Designing a minibinder against an HTH cro/C1-type protein

The target is an HTH cro/C1-type domain-containing protein from Oscillospiraceae, possibly just one domain of it: MKKEIRIPAYKRIWCKIRYYQQLNDITNETLAKYLNISVRTLSTYDKDAKNLTLGSIDGFLYNTGLSLEQLNTL

The starting design is a helical minibinder of 71 residues: MILFLFFKSLSSEEKYAYIAFFIKKLIEKYKNDERLRRRLENFLSILEEIDEDDDEELESFFKQLIELIEN

In silico complex, binder last:
Amino acid sequence: MKKEIRIPAYKRIWCKIRYYQQLNDITNETLAKYLNISVRTLSTYDKDAKNLTLGSIDGFLYNTGLSLEQLNTL
Amino acid sequence: MILFLFFKSLSSEEKYAYIAFFIKKLIEKYKNDERLRRRLENFLSILEEIDEDDDEELESFFKQLIELIEN
């Protein structure tokens, strides 16, 4: 049913989170707080977002007031 | 726990279908709790981004989902 080639889900979501940060001039400190991770972890996710958790995504959406659909539409 | 052992016995596509069903049942159960319902709808949208064949990611997702709901 699904297509053969697709960017991994958490990488796509992470890219959208970073894009939102840039559009809204959110500091790395504030972004890390929304995600409940360290600022150092942000750089790790830029290379490989495999460790991005459901809880971190949930925290980001809660703090920004976005739905996942809204984030993905950016 | 016993629920997770059952879950691990499913094929990847069955895991995907089970998680979707599980979340939808929770949304119905908690329809009057707007905050929880909104969180569950976001979780369902996240599941839709995971490939049905990605057994490892589906197991990780379900484990994290259960942990978040119990807290």
């Amino acid at each position: 049913m699904k297509k053969e080639i697709r960017i991994p889900a958490y990488k796509r979501i992470w890219c959208k989170i970073r894009y939102y940060q840039q559009l809204n001039d959110i500091t790395n400190e504030t972004l890390a707080k929304y995600l409940n991770i360290s600022v150092r972890t942000l750089s790790t996710y830029d290379k490989d977002a495999k460790n991005l958790t459901l809880g971190s995504i949930d925290g980001f959406l809660y703090n920004t007031g976005l739905s996942l659909e809204q984030l993905n539409t950016l | 726990m016993i629920l997770f052992l059952f879950f691990k016995s499913l094929s990847s596509e069955e895991k995907y279908a089970y998680i979707a069903f599980f979340i939808k049942k929770l949304i119905e159960k908690y329809k009057n709790d707007e905050r929880l319902r909104r969180r569950l709808e976001n979780f369902l949208s996240i599941l839709e981004e995971i490939d049905e064949d990605d057994d490892e990611e589906l197991e990780s997702f379900f484990k994290q989902l259960i942990e978040l709901i119990e807290n």

All structures here, and all stated effects on binding, come from computational prediction and not from laboratory tests.

The binder meets the target with its third and fourth helices. From helix 3, F43 and I46 rest on the target's L54, and N42, S45 and I46 lie against a nonpolar stretch that includes the target's I57, L61 and L68. R39 forms a salt bridge with the target's D58, R38 and N42 hydrogen bond to the target backbone, and E49 reaches the target's R12 and N72. From helix 4, F61, Q64, L65 and the binder's own L68 gather around the target's L54, while E57 lies against the target's Y10.

Each variant is compared with the parent sequence, meaning the best design so far. Mutations are always in the binder.

Up, down, or flat: where does predicted binding go after Q64H? Down. In the parent sequence, this helix 4 glutamine lies against the target's T53 and L54 and hydrogen bonds to the backbone of L54. With histidine, the model cannot place the binder with confidence. A rigid ring may be unable to put a polar atom where the flexible glutamine puts its amide. Q64 stays.

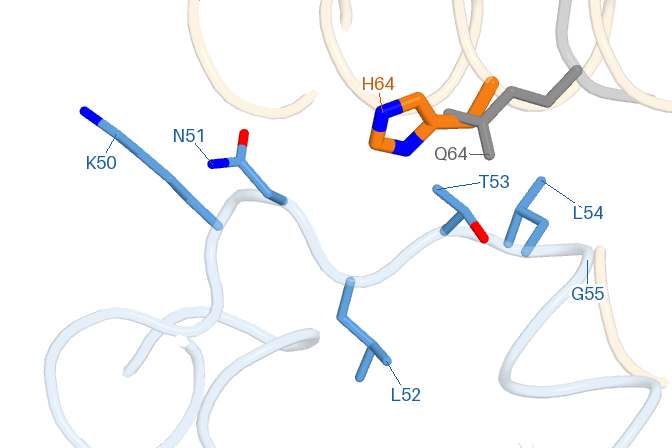
Q64H beside the target's T53, L54 and G55, with the old side chain gray, the new one orange and target residues blue, as in all the close-ups. In every panel, a dashed line is a polar contact in that particular model; the discussion ignores those that don't recur across predictions.

Might the E48D+F61L variant be expected to bind the target more poorly? Yes, poorer binding is expected. E48, on helix 3, has no lasting contact with the target, whereas F61, on helix 4, presses on the target's L54. The variant has no reliable bound position. Leucine covers less surface than a phenyl ring, and aspartate suits a helix less well than glutamate, so either mutation could be responsible. Neither is kept.

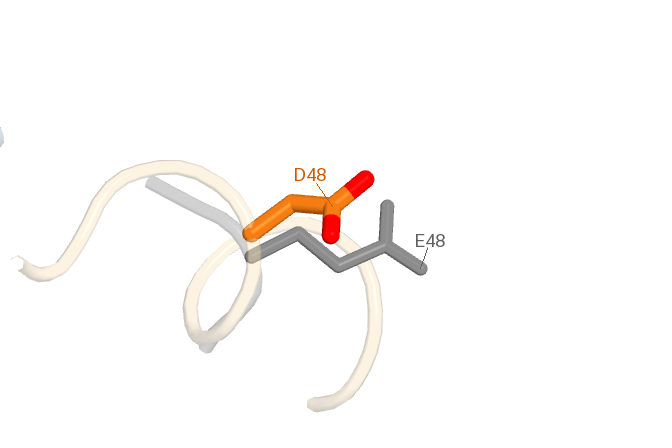
E48D, with the variant laid onto the parent's pose and no target residue near enough to draw.

In short, what is the expected effect of Q64N? It is expected to diminish binding, and the docking becomes uncertain. Asparagine keeps the amide but is one carbon shorter, so it probably cannot reach the backbone of the target's L54 while also lying against T53. Together with the histidine variant, this suggests that the position needs glutamine's reach and shape as well as its polarity.

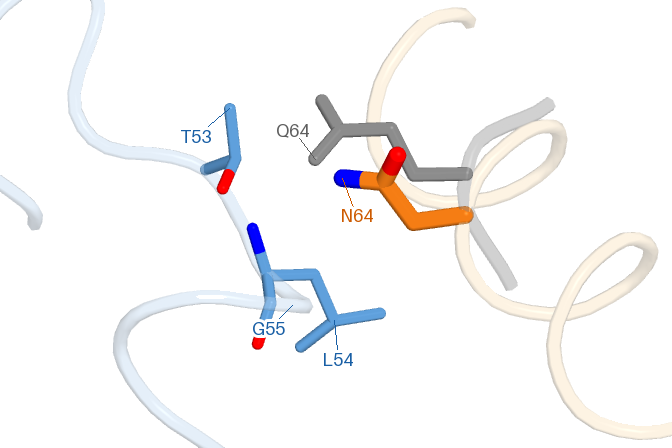
Q64N laid onto the parent's pose, with the target's T53, L54 and G55.

What would you expect if R39H were applied to the binder? Weaker binding, according to the prediction. R39 extends from helix 3 to lie against the target's D58 and pair with its negative charge. Histidine is shorter and mostly uncharged at neutral pH, which makes it an unlikely stand-in for that salt bridge. No convincing complex emerges, and the arginine remains.

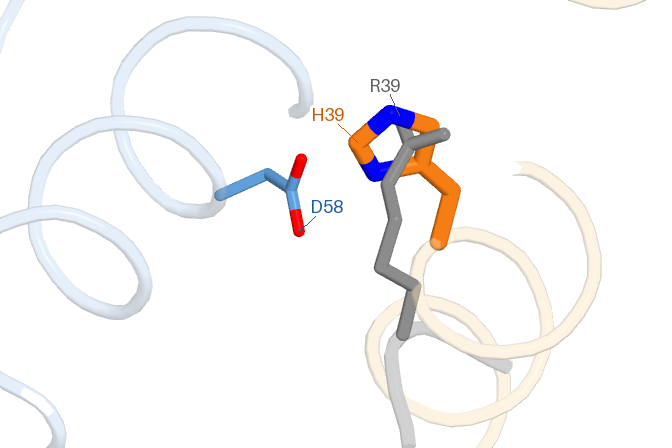
R39H and the target's D58.

Does L65A reduce the binder's predicted affinity? No, affinity seems to increase. L65 is one of the helix 4 side chains touching the target's L54, and alanine only grazes that residue. The contacts alone do not explain a gain. One possibility is that leucine crowds this spot, and that a small side chain with a strong preference for helices lets its neighbors settle. L65A enters the parent sequence.

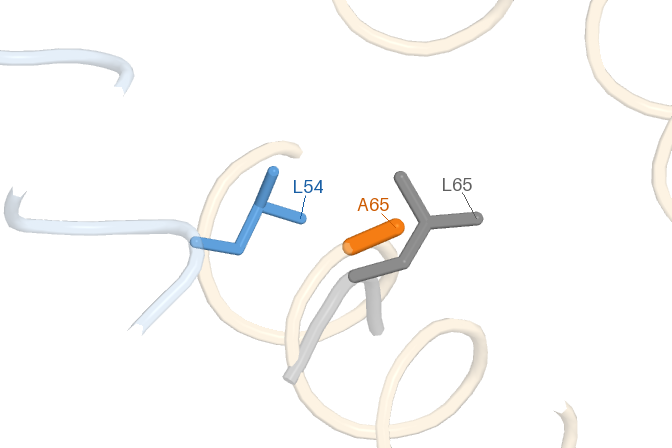
L65A next to the target's L54.

Is modelled binding lower or higher after E57Q? Much lower. In the current parent sequence, E57 on helix 4 merely brushes the target's Y10, yet with glutamine the model finds no dependable arrangement of the two chains. So light a contact does not account for the loss. The two side chains are almost the same size, so the negative charge may be what matters, perhaps because this part of the target is rich in lysine and arginine. E57 stays.

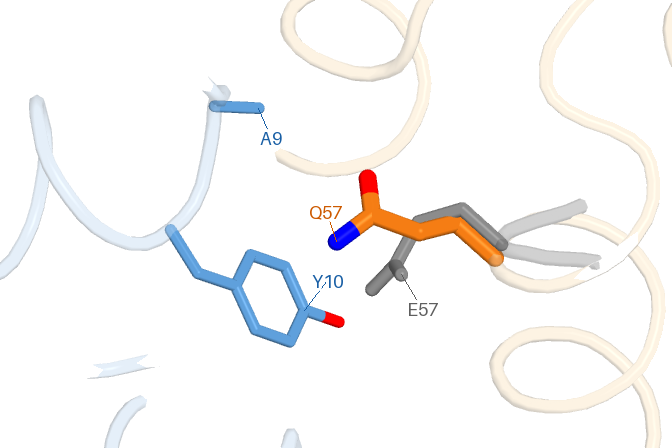
E57Q with the target's A9 and Y10.

Up, down, or flat for predicted binding after A65G? Down. Alanine's faint contact with the target's L54 gives way to a complex the model is unsure of. Glycine has no side chain and tends to loosen a helix, here one that carries several interface residues. Alanine fares better than both leucine and glycine, which suggests that the position should be small but still support the helix. It is retained.

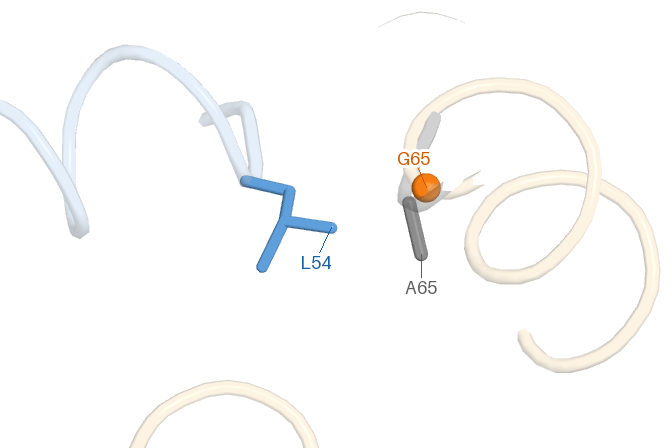
A65G beside the target's L54.

Might the E49M variant be expected to bind more poorly? No, it should bind far better. In the parent sequence, E49 on helix 3 forms salt bridges with the target's R6 and R12 and a hydrogen bond with N72. Methionine gives these up and nestles against the target's A9, R12, I13 and N72, while the hydrogen bond from the binder's backbone to R12 survives. The binder's N42 also comes to rest against the target's L68.

The likely lesson is that this site is more hydrophobic than its arginines suggest. Exposed salt bridges compete with water and often contribute little, whereas a flexible nonpolar chain can cover A9, I13 and the carbon stem of R12. E49M is carried forward.

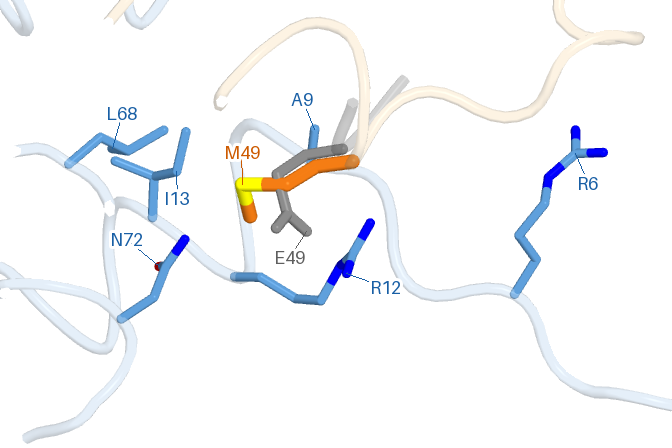
E49M among the target's R6, A9, R12, I13, L68 and N72.

Briefly, what effect is L5D expected to have on binding? Essentially none. The position is on helix 1, and neither leucine nor aspartate makes a steady contact with the target. That probably explains why so large a change in chemistry passes unnoticed. The parent sequence keeps its leucine.

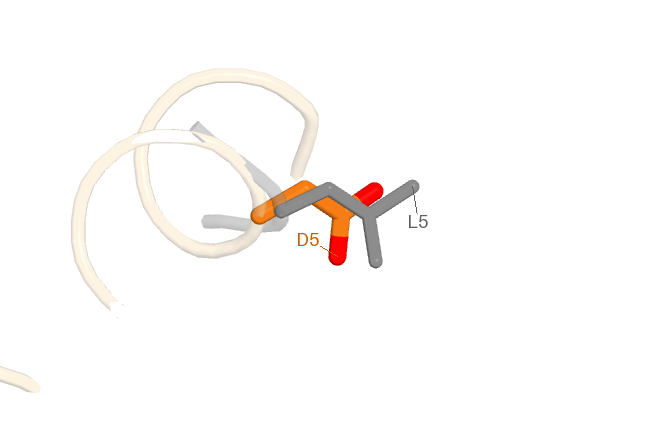
L5D, with no target residue close enough to be shown.

What would you expect if S60K were introduced? Stronger binding, the model suggests. Serine at this helix 4 position has no regular partner on the target. Lysine is long enough to hydrogen bond to the backbone of the target's K50, in a loop. Its amino group is a good donor for a backbone carbonyl, so the nearby residue being another lysine need not be an obstacle. S60K joins the parent sequence.

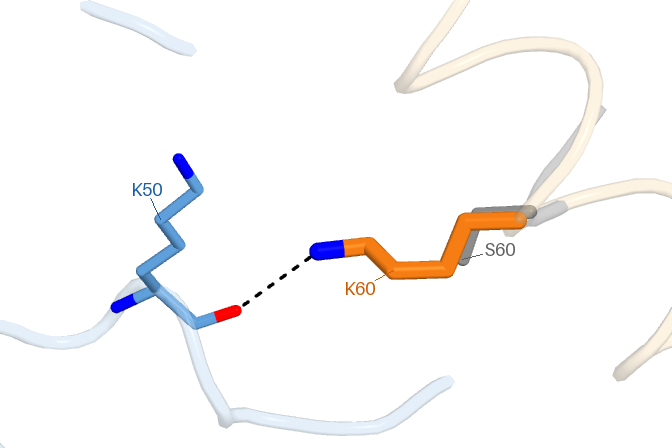
S60K and the target's K50.

Does R39K+L68I reduce the computed affinity? Yes, it seems to fall sharply, and the binder has no well-defined place on the target. Before the change, R39 pairs with the target's D58, and the binder's L68 on helix 4 sits against the target's L54 and G55. Lysine keeps the charge but loses arginine's broad, flat tip, while isoleucine moves the branch closer to the backbone. This variant cannot separate the two effects, and both mutations are dropped.

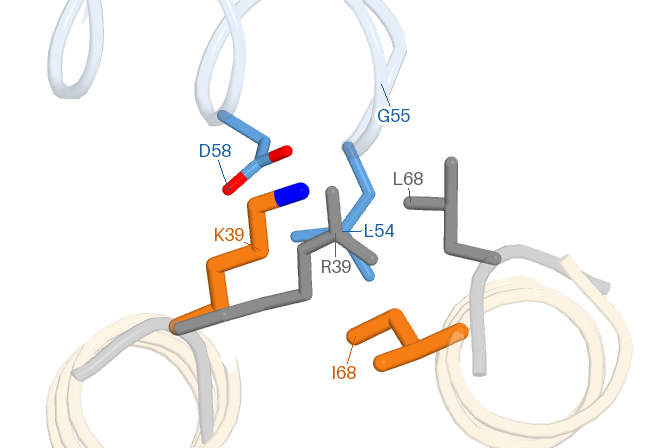
R39K+L68I laid onto the parent's pose, with the target's L54, G55 and D58.

Is predicted binding lower or higher after K60E? Lower. The hydrogen bond to the backbone of the target's K50 disappears, and glutamate finds no steady partner in its place. A salt bridge between the binder's R35 and the target's D58 is lost too. Like the original serine, glutamate misses the loop, consistent with a need for a long hydrogen bond donor here. K60 stays.

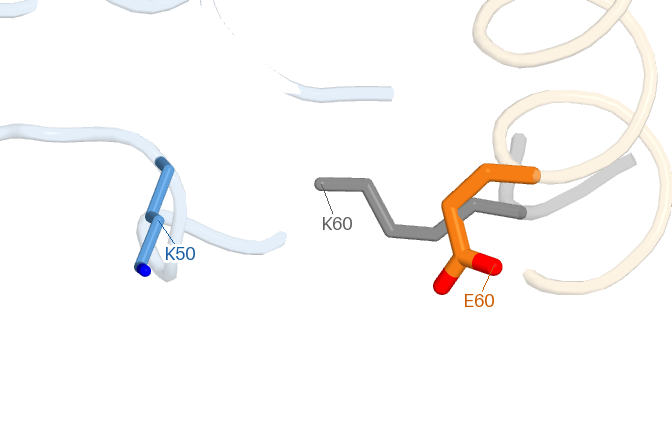
K60E near the target's K50.

Up, down, or flat: how does modelled binding move with S12A+L36M? Up. Position 12 is on helix 2 and position 36 is on helix 3, and neither is in steady touch with the target before or after. Contacts therefore offer no explanation. The pair may improve the binder's own fold, but neither mutation is tested alone, so neither can take the credit. Both are carried forward.

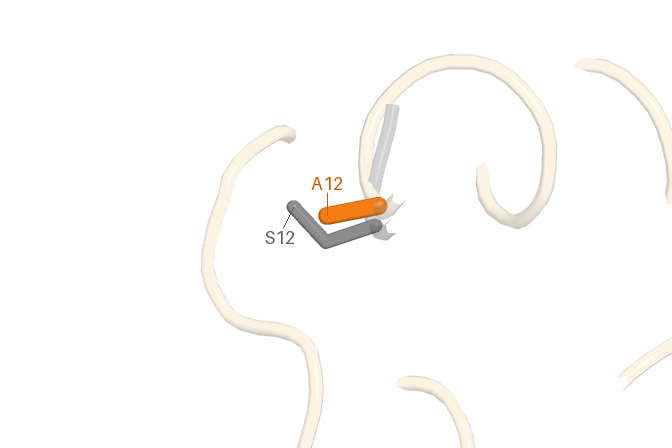
S12A, with no target residue within drawing range.

Might R39K on its own be expected to bind more poorly? Yes, far poorer binding is expected. The parent's salt bridge with the target's D58 gives way to an uncertain docking. This mutation could by itself account for the earlier result with R39K+L68I, which leaves the effect of L68I unknown. Since histidine and lysine both fall short, positive charge alone appears insufficient. Arginine's length and its ability to offer a carboxylate paired hydrogen bonds probably matter, and it stays.

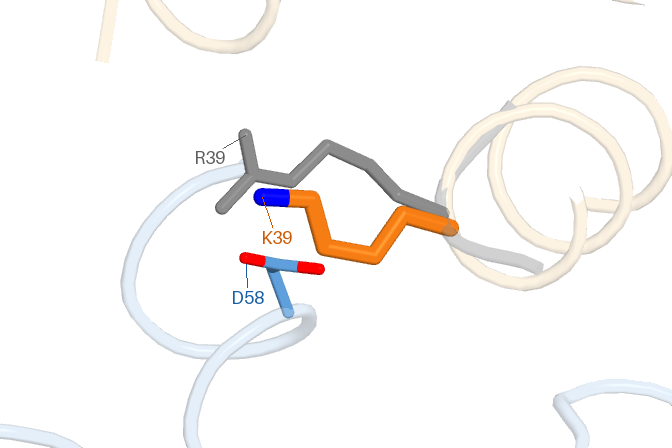
R39K laid onto the parent's pose, with the target's D58.

What is S45K+E48Y expected to do to binding? Leave it about the same. On helix 3, lysine lies against the target's L68 just as serine does, and tyrosine at position 48 stays clear of the target, like the glutamate before it. The binder's I46 regains a contact with the target's L54 that it has in the starting design, with no evident benefit. The pair is not adopted.

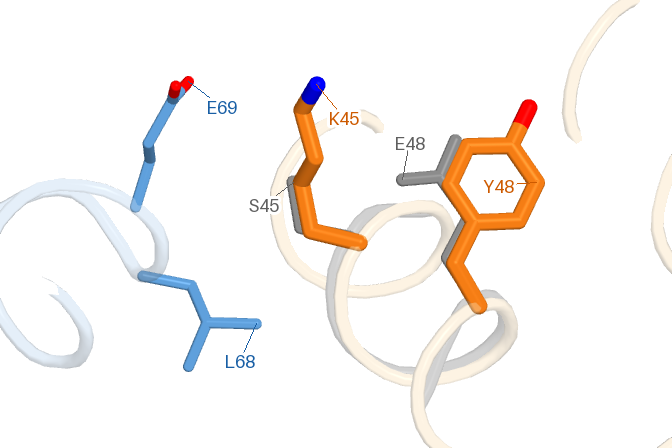
S45K+E48Y with the target's L68 and E69.

What would you expect from S45K alone? Roughly unchanged binding, by the prediction. Lysine again touches the target's L68, and the binder's I46 again meets the target's L54. Position 45 seems to accept either a short or a long polar side chain, and the similar result without E48Y suggests that the tyrosine contributes little. The parent sequence is unchanged.

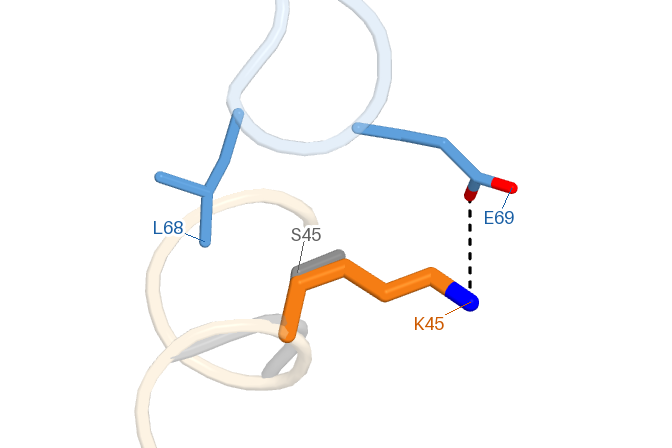
S45K beside the target's L68 and E69.

Does F61E reduce the predicted affinity? Yes, it seems to drop steeply. F61 lays its ring on the target's L54, and with glutamate there the model cannot settle on a complex. The mutation removes nonpolar surface and puts a charge in a hydrophobic cluster, where shedding water is likely to be costly. The earlier loss with E48D+F61L also fits a preference for the ring, although it does not isolate one. F61 stays.

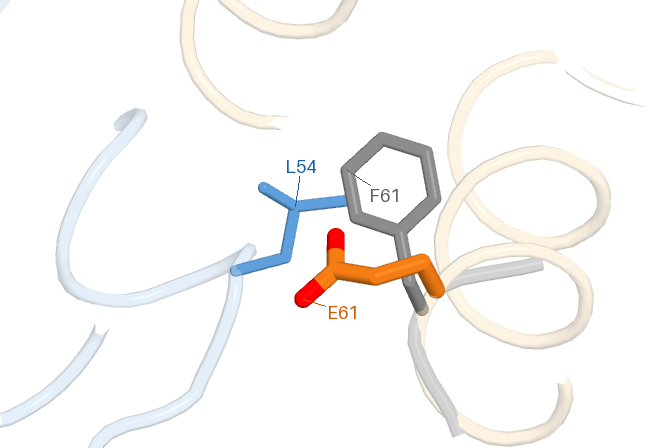
F61E laid onto the parent's pose, with the target's L54.

The best design overall carries S12A+L36M+E49M+S60K+L65A. It is predicted to bind far better than the starting design, with a confidently modelled interface, and its sequence is: MILFLFFKSLSAEEKYAYIAFFIKKLIEKYKNDERMRRRLENFLSILEMIDEDDDEELEKFFKQAIELIEN

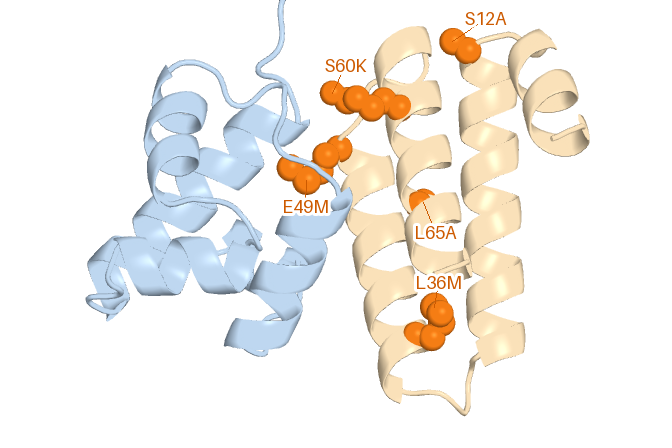
The whole final complex, with the target pale blue, the binder pale orange and the side chains that differ from the start as orange spheres.

What does this target want from a binder? The predictions favor a close wrap around the target's L54, provided by the binder's F43, F61 and L68, with glutamine at position 64 reaching the L54 backbone and a small alanine at 65. They favor a flexible nonpolar side chain at 49, here methionine, against the target's A9, R12 and I13. Around these contacts they favor arginine at 39 for the target's D58, lysine at 60 for the backbone of the target's K50, and glutamate at 57 near the target's Y10.

In the final model, the binder's N42 and I46 also cover the target's L68, R38 bonds to the target backbone, and R35, D51 and D53 pair with the target's D58, R6 and K3, respectively, though no variant tests these positions. Positions 5, 45 and 48 appear to tolerate change. The predictions argue against glutamate at 60 or 61, glycine at 65, and several substitutions that look mild: lysine or histidine at 39, asparagine or histidine at 64, and glutamine at 57.